Side-chain swaps in a minibinder against a NIPSNAP domain protein

The target was a NIPSNAP domain-containing protein from Deinococci.

Target sequence, possibly a single domain: MVVVRDVFQLHFGKTRDALALMKEGLAIEQRMGYPLSRVMVDVAGPYYTLVNESHFESLADFEASLARMGQDGDWRAWYARFVPLVREGRREIYRVVEV

Starting binder: GFDYKKKIFKLAGGNEEKYEMMLNFFEDVLKELEEENIKLSEKVQKKLIEKIAELVPEFFKERLKKKLDTNEKLDEIFDELIEFVLKEVKKEN

A model of the two together, with the target as the first chain:
């Protein structure tokens, strides 16, 4: 299992708009049959941080999800509305280990 | 022309977190209005900086109370800045 975190630094003033869009994004994930992402915001650290955390059985499954979402018209429309809210972003990918 | 980064740096008084916040407010206000085809005059840009300098210190005082709705409160400041700047632009037109 891998965990993918997309860490976004939002433009100032855009938290409410970004959260509303994330709710729409979760609906698209559900329609496509993906487990719903967890959406988180900073409590401490850089202001205007929005994190989308998703889970896949493998890195290959994640890569397949990107290809499928990129072909989906609703996702592409959503992405075009989301990108302007983001000042910068990064992706972090982790392997879940048992301890 | 007008070097807003230098002016904001001076108003932040050596506090890096305050400087970054004031700069982000300023630049994102400009960005939002530019998307609506509104270019701010140097006079209005200076007034915007003064307004940011008025509102940001109060945010830091309230943050010391450890509130969890920080970005929502910053959104309220952003909305107030937009409203302020639109009024100043109207005075010029």
């Amino acid at each position: 299992m891998v965990v993918v975190r997309d860490v976004f630094q939002l433009h100032f003033g855009k938290t409410r708009d970004a959260l509303a869009l994330m709710k729409e994004g979760l609906a698209i994930e559900q329609r496509m049959g993906y487990p719903l992402s967890r959406v988180m915001v900073d409590v401490a650290g850089p202001y205007y941080t929005l994190v989308n955390e998703s889970h896949f059985e493998s890195l290959a499954d994640f890569e397949a999800s990107l290809a499928r979402m990129g072909q989906d018209g609703d996702w592409r429309a959503w992405y075009a509305r989301f990108v302007p809210l983001v000042r910068e972003g990064r992706r972090e990918i982790y392997r879940v280990v048992e301890v | 022309g007008f070097d807003y980064k230098k002016k904001i740096f001076k108003l932040a008084g050596g506090n890096e977190e305050k400087y970054e916040m004031m700069l982000n407010f300023f630049e994102d206000v400009l960005k939002e209005l530019e998307e609506e085809n509104i270019k701010l005059s140097e006079k209005v840009q200076k007034k915007l900086i003064e307004k940011i300098a008025e509102l940001v210190p109060e945010f830091f005082k309230e943050r010391l109370k450890k509130k969890l709705d920080t970005n929502e409160k910053l959104d309220e400041i952003f909305d107030e800045l937009i409203e302020f700047v639109l009024k100043e632009v109207k005075k010029e037109n």

All structures and binding effects described here were predicted, not measured, and may be mistaken.

Round 1 made the binder swaps N71H/F78L in helix 4. N71 had touched target T15 and hydrogen-bonded to target D42 and Y48, while F78 had rested on target F12 and G13. The variant ranked far lower than the start, which remained the reference, the best design so far and the basis for further swaps. It could not be placed reliably on the target, and either swap might have been responsible.

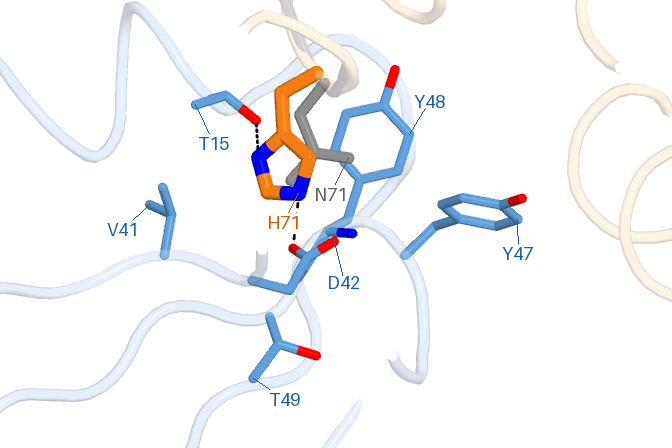
N71H near target T15, D42 and Y48, with the old side chain gray, the new one orange and target residues blue. Only one of the repeated predictions is pictured each time, with dashes for its possible hydrogen bonds; the discussion ignores those that don't recur across predictions.

Round 2 tried F59W/D75S/D79E. F59, in helix 3, had leaned on target Y47. In helix 4, D75 had hydrogen-bonded to target Y48 and the backbone of target K14, T15 and R16, and both aspartates had formed salt bridges with that arginine. Predicted affinity decreased sharply, and no dependable complex emerged. Short, neutral serine probably could not sustain the aspartate's network, though the other swaps may have contributed.

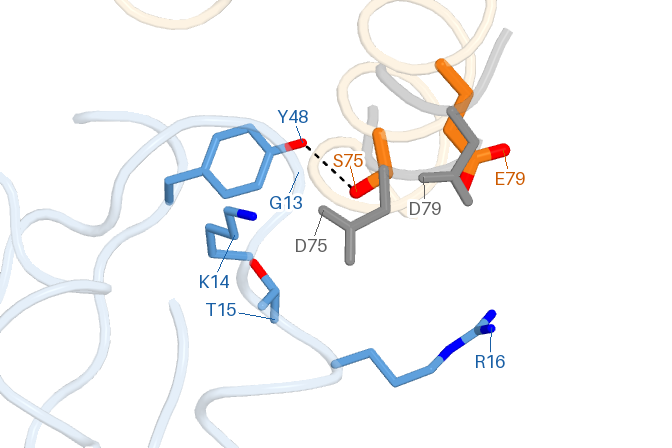
D75S and D79E with target G13 through R16 and Y48.

Round 3 tested F78V alone, removing the ring that lay against target F12 and G13. The variant was predicted to bind worse. Its position on the target became uncertain, suggesting that a small, branched side chain could not fill the ring's space, despite being hydrophobic.

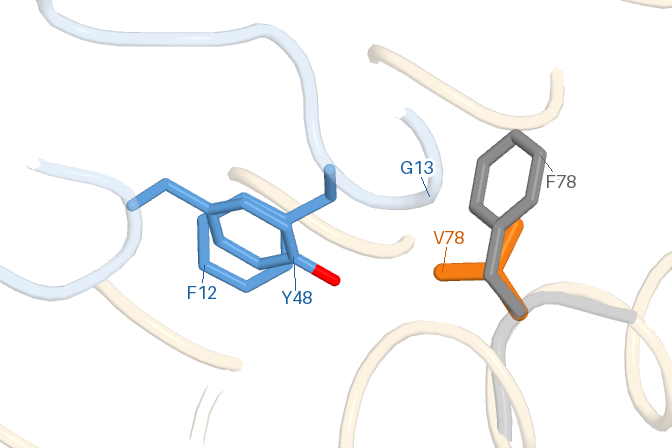
F78V beside target F12, G13 and Y48.

Round 4 introduced K31L/R63K. K31, in helix 2, had touched target H11, and R63, in helix 3, had hydrogen-bonded to target Y47. The pair ranked higher and became the reference. Both new residues kept those contacts. Elsewhere, binder D75 gained packing against target Y48, binder T70 left target Y47, and both salt bridges to target R16 disappeared. Leucine may have offered the histidine a better nonpolar surface, but neither swap was tested alone.

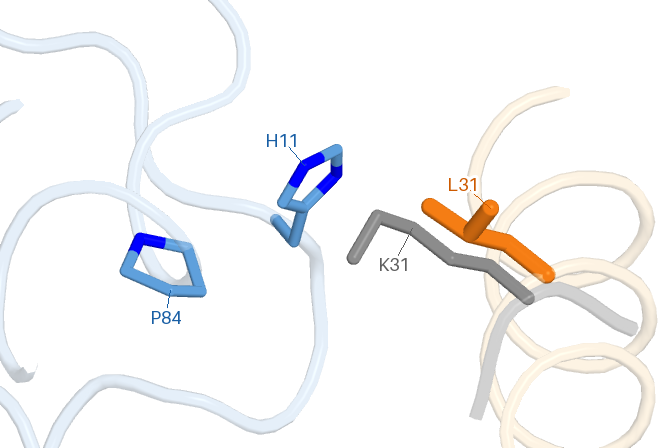
K31L near target H11 and P84.

Round 5 made E76A in helix 4, where the glutamate had no lasting contact with the target. Predicted affinity decreased. Alanine made none either, so direct contacts did not explain the result, although losing negative charge near target R16 may have mattered.

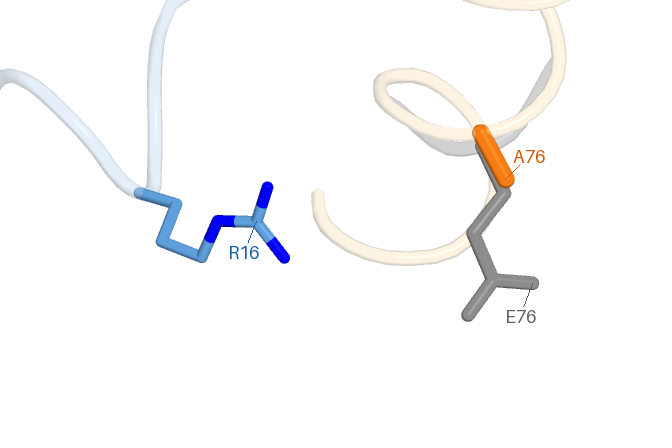
E76A with target R16.

Round 6 combined N24Q/F59Y. N24, in helix 2, had lain against target F12, and binder F59 against target Y47. The ranking was essentially unchanged, and the reference stood. Both replacements kept their partners, and binder D75 and D79 regained their salt bridges to target R16 without evident benefit. These conservative swaps seemed to be tolerated together.

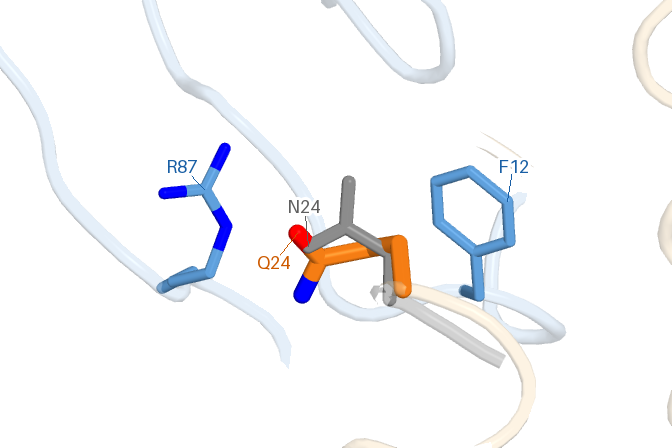
N24Q near target F12 and R87.

Round 7 tried E17K/D75S. E17, in helix 2, had both touched and hydrogen-bonded to target Y47, while binder D75 had engaged target G13 through R16 and Y48. The variant was predicted to bind far worse, with no trustworthy bound arrangement. This again cast suspicion on serine at 75, but the charge reversal at 17 could also have been costly.

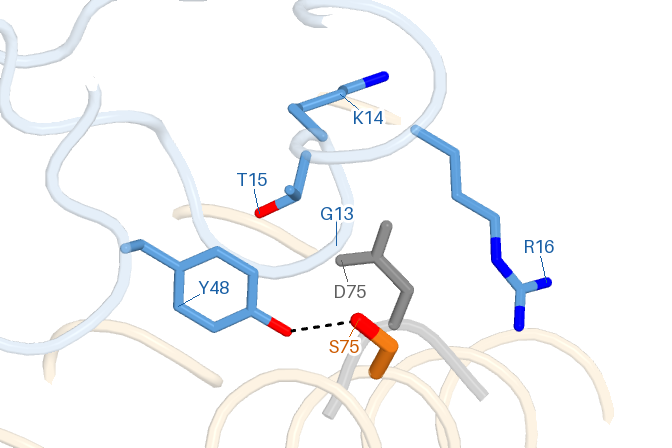
D75S among target G13, K14, T15, R16 and Y48.

Round 8 made E72M in helix 4, replacing a glutamate that only grazed target T15 and L19. The swap was expected to hurt binding. Methionine did settle against target T15 and R16, and binder D75 gained a hydrogen bond to that threonine. The added contact apparently failed to repay the loss of an acid near the arginine.

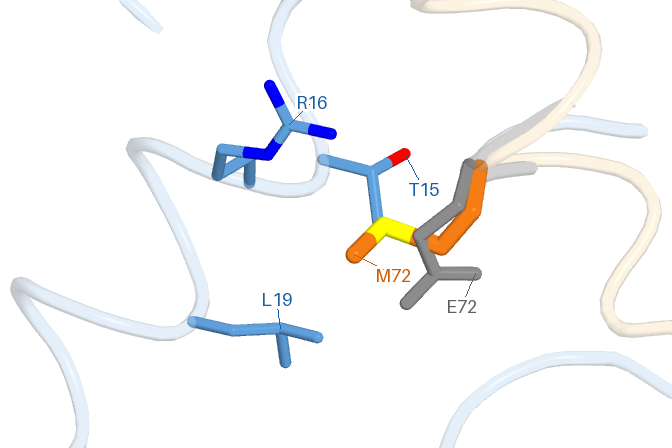
E72M beside target T15, R16 and L19.

Round 9 tested L74E at a helix 4 leucine that nestled against target Y47 and Y48. Predicted affinity decreased steeply, and the binder had no convincing placement. The likely cause was the cost of stripping water from a carboxylate where a nonpolar side chain had covered aromatic rings.

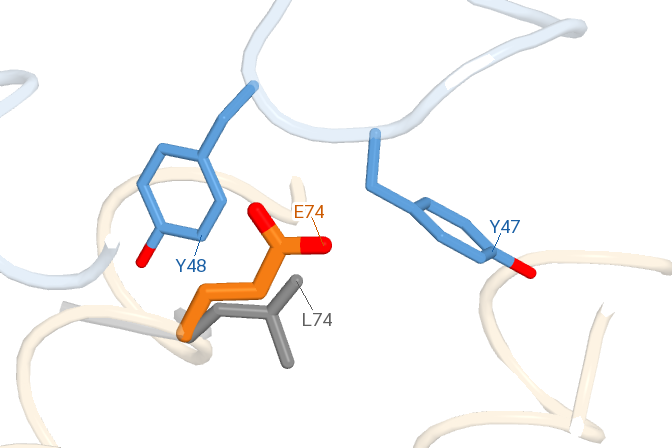
L74E next to target Y47 and Y48.

Round 10 combined M21Q/K63M/N71G. M21, in helix 2, had rested on target Y47, to which binder K63 hydrogen-bonded, and binder N71 had engaged target T15, D42 and Y48. The variant ranked lower. Q21 still reached target Y47, but M63 and G71 scarcely met the target, and binder E17 lost that tyrosine. New contacts, including those from binder N24 and D28 to target R87, seemingly did not offset the looser hold around the tyrosines.

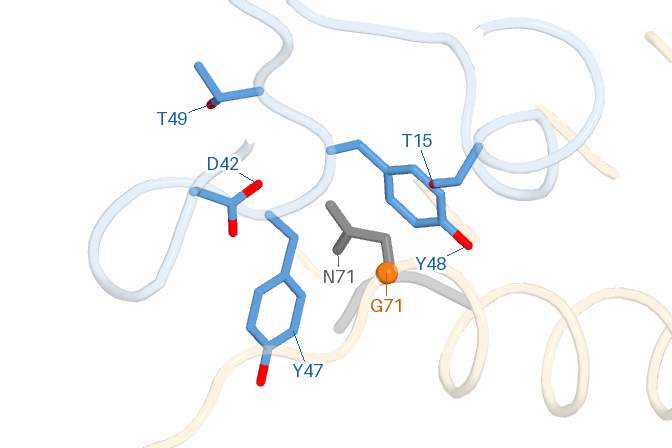
N71G near target T15, D42, Y47 and Y48.

Round 11 made E36R at a helix 2 position with no persistent target partner. The variant was predicted to bind better and became the reference. Arginine found no steady partner either, so the contacts left the gain unexplained.

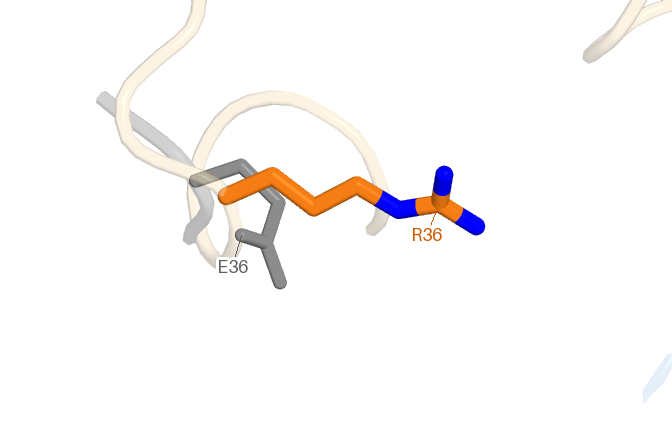
E36R, with no target residue near enough to be drawn.

Round 12 introduced M21L/E72D/E76D. In this reference, M21 lay against target F12 and Y47, binder E72 brushed target R16, and binder E76 had no stable contact. Predicted affinity increased, and all three swaps were carried forward. L21 kept both aromatic partners, while D72 and D76 each formed a salt bridge with target R16, D72 adding a backbone hydrogen bond. The shorter acids plausibly positioned their charges better, though leucine's share could not be separated.

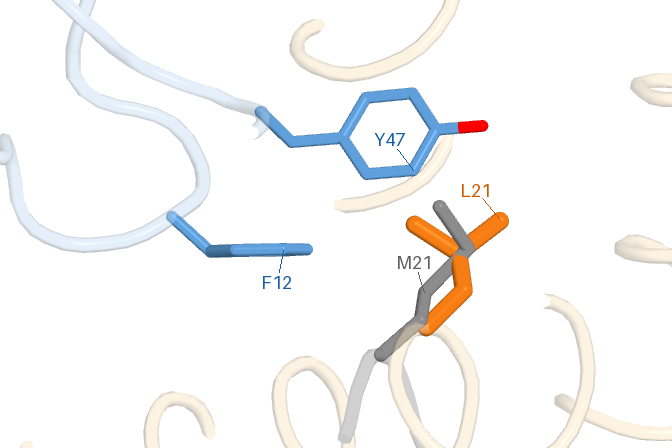
M21L with target F12 and Y47.

Round 13 tried Q45K/D72E. Q45, in helix 3, had no regular target contact, whereas D72 was paired with target R16. The variant ranked far lower. K45 stayed out of contact, and E72 still touched the arginine but lost the salt bridge, as did binder D79. Although binder N71 gained contacts with target Y48, the result suggested that acid length mattered at 72, without excluding an effect of the lysine.

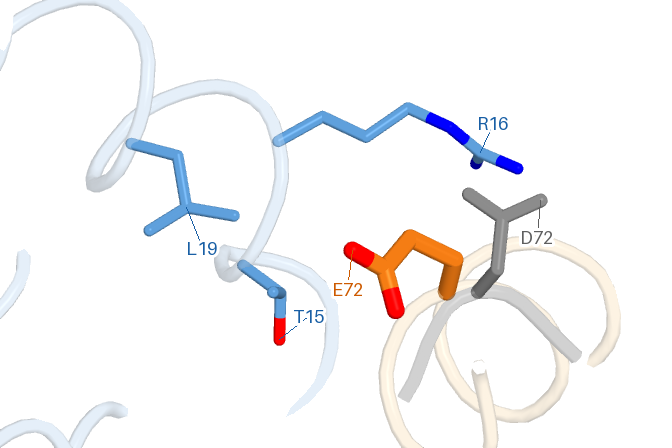
D72E near target T15, R16 and L19.

Round 14 made T70V in helix 4, where threonine touched target Y47. Predicted affinity stayed about level, and the swap was not kept. The similarly shaped valine made the same contact, implying that the hydroxyl contributed little.

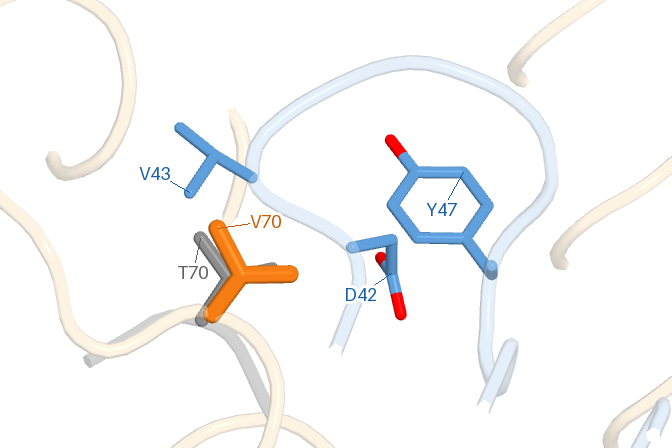
T70V with target D42, V43 and Y47.

Round 15 paired N24G/I82V. N24 had rested on target F12, while I82, in helix 4, had no consistent target contact. The pair was expected to help binding and joined the reference. G24 hardly reached the phenylalanine, V82 remained uninvolved, and binder E20 gained a hydrogen bond to the backbone of target Y47. Smaller side chains may have let helix 2 settle differently, but neither swap could be credited alone.

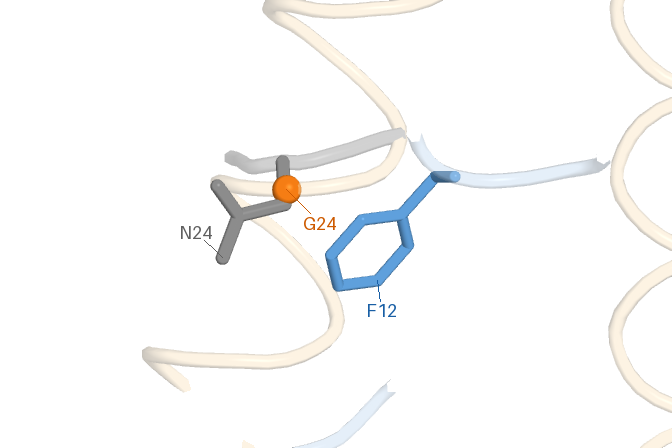
N24G beside target F12.

Round 16 tested N71Q, the asparagine by then lying against target T15 and V41. The variant ranked about the same, leaving the reference in place. Glutamine kept both contacts and added a hydrogen bond to the backbone of target D42, perhaps offset by the cost of ordering a longer side chain.

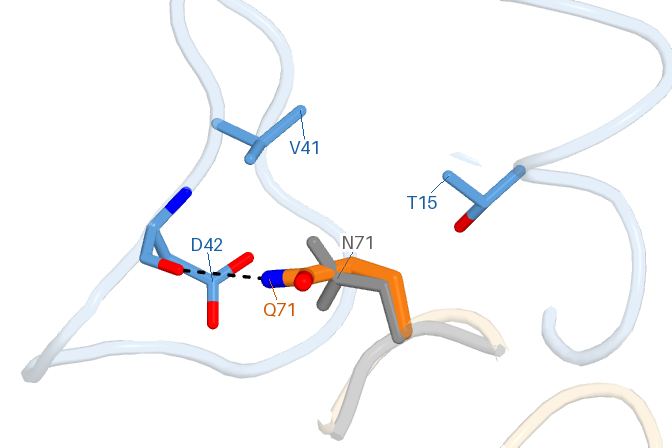
N71Q among target T15, V41 and D42.

Round 17 combined L21M/D76E/F78L. The old residues had contacted, respectively, target F12 and Y47, target R16 through a salt bridge, and target F12 and G13. The variant was predicted to bind far worse and had no reliable binding mode. Since M21 and E76 had been accommodated in earlier references, loss of the ring at 78 was the likeliest cause.

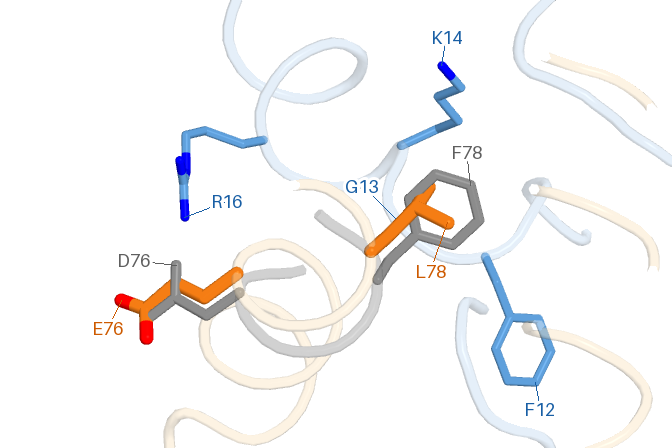
F78L and D76E with target F12, G13, K14 and R16.

Round 18 tried N71I/F78T/D79L. These positions had met, in order, target T15 and V41, target F12 and G13, and the charge of target R16. Predicted affinity decreased greatly, and the complex could not be modelled with confidence. Removing both an aromatic contact and a salt bridge offered a plausible explanation, though the individual costs were unknown.

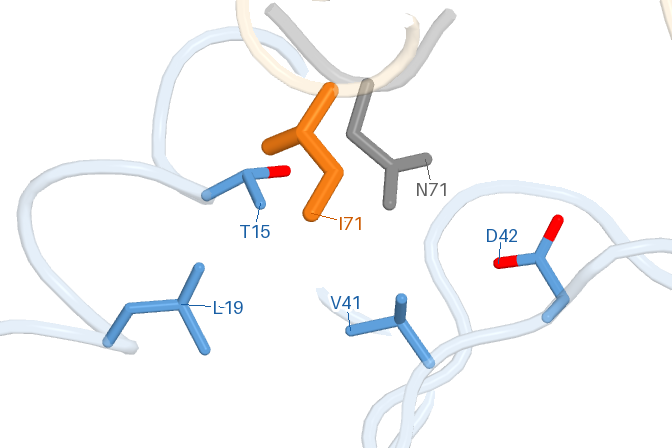
N71I near target T15, L19, V41 and D42.

The best design overall came from round 15. It carried M21L/N24G/K31L/E36R/R63K/E72D/E76D/I82V, had a confidently modelled interface, and was predicted to bind far better than the start.

Final binder: GFDYKKKIFKLAGGNEEKYELMLGFFEDVLLELEERNIKLSEKVQKKLIEKIAELVPEFFKEKLKKKLDTNDKLDDIFDELVEFVLKEVKKEN

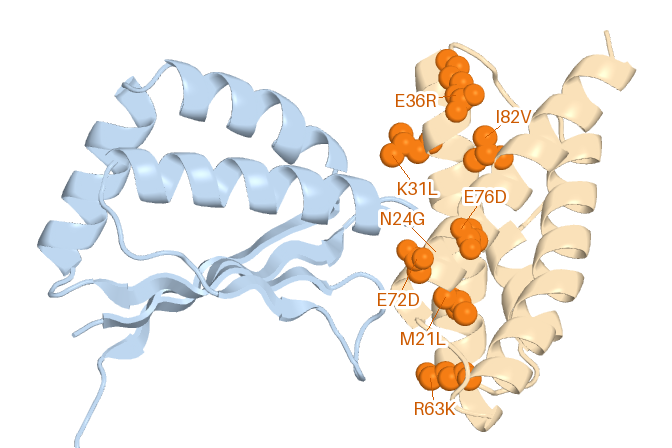
The whole final complex, with the target pale blue, the binder pale orange and side chains that differ from the start as orange spheres.

The predictions favored a binder that covered target F12, Y47 and Y48 with nonpolar side chains. Single swaps supported phenylalanine at binder position 78 and leucine at 74, with binder L21, F25 and F59 completing that surface. Around it, binder E17, E20 and K63 hydrogen-bonded to target Y47, while binder D28 and E32, never varied, met target H11 and K14.

They also favored an acidic helix 4, with aspartate at 75 to engage the target backbone and Y48, and aspartates at 72, 76 and 79 around target R16, although the preference for aspartate rested on combined swaps. Binder positions 70 and 71 accepted conservative changes. The changes to avoid, by these predictions, were shrinking F78, putting an acid at 74, neutralizing 72 or 76 and, less certainly, lengthening D72 or replacing D75 with serine.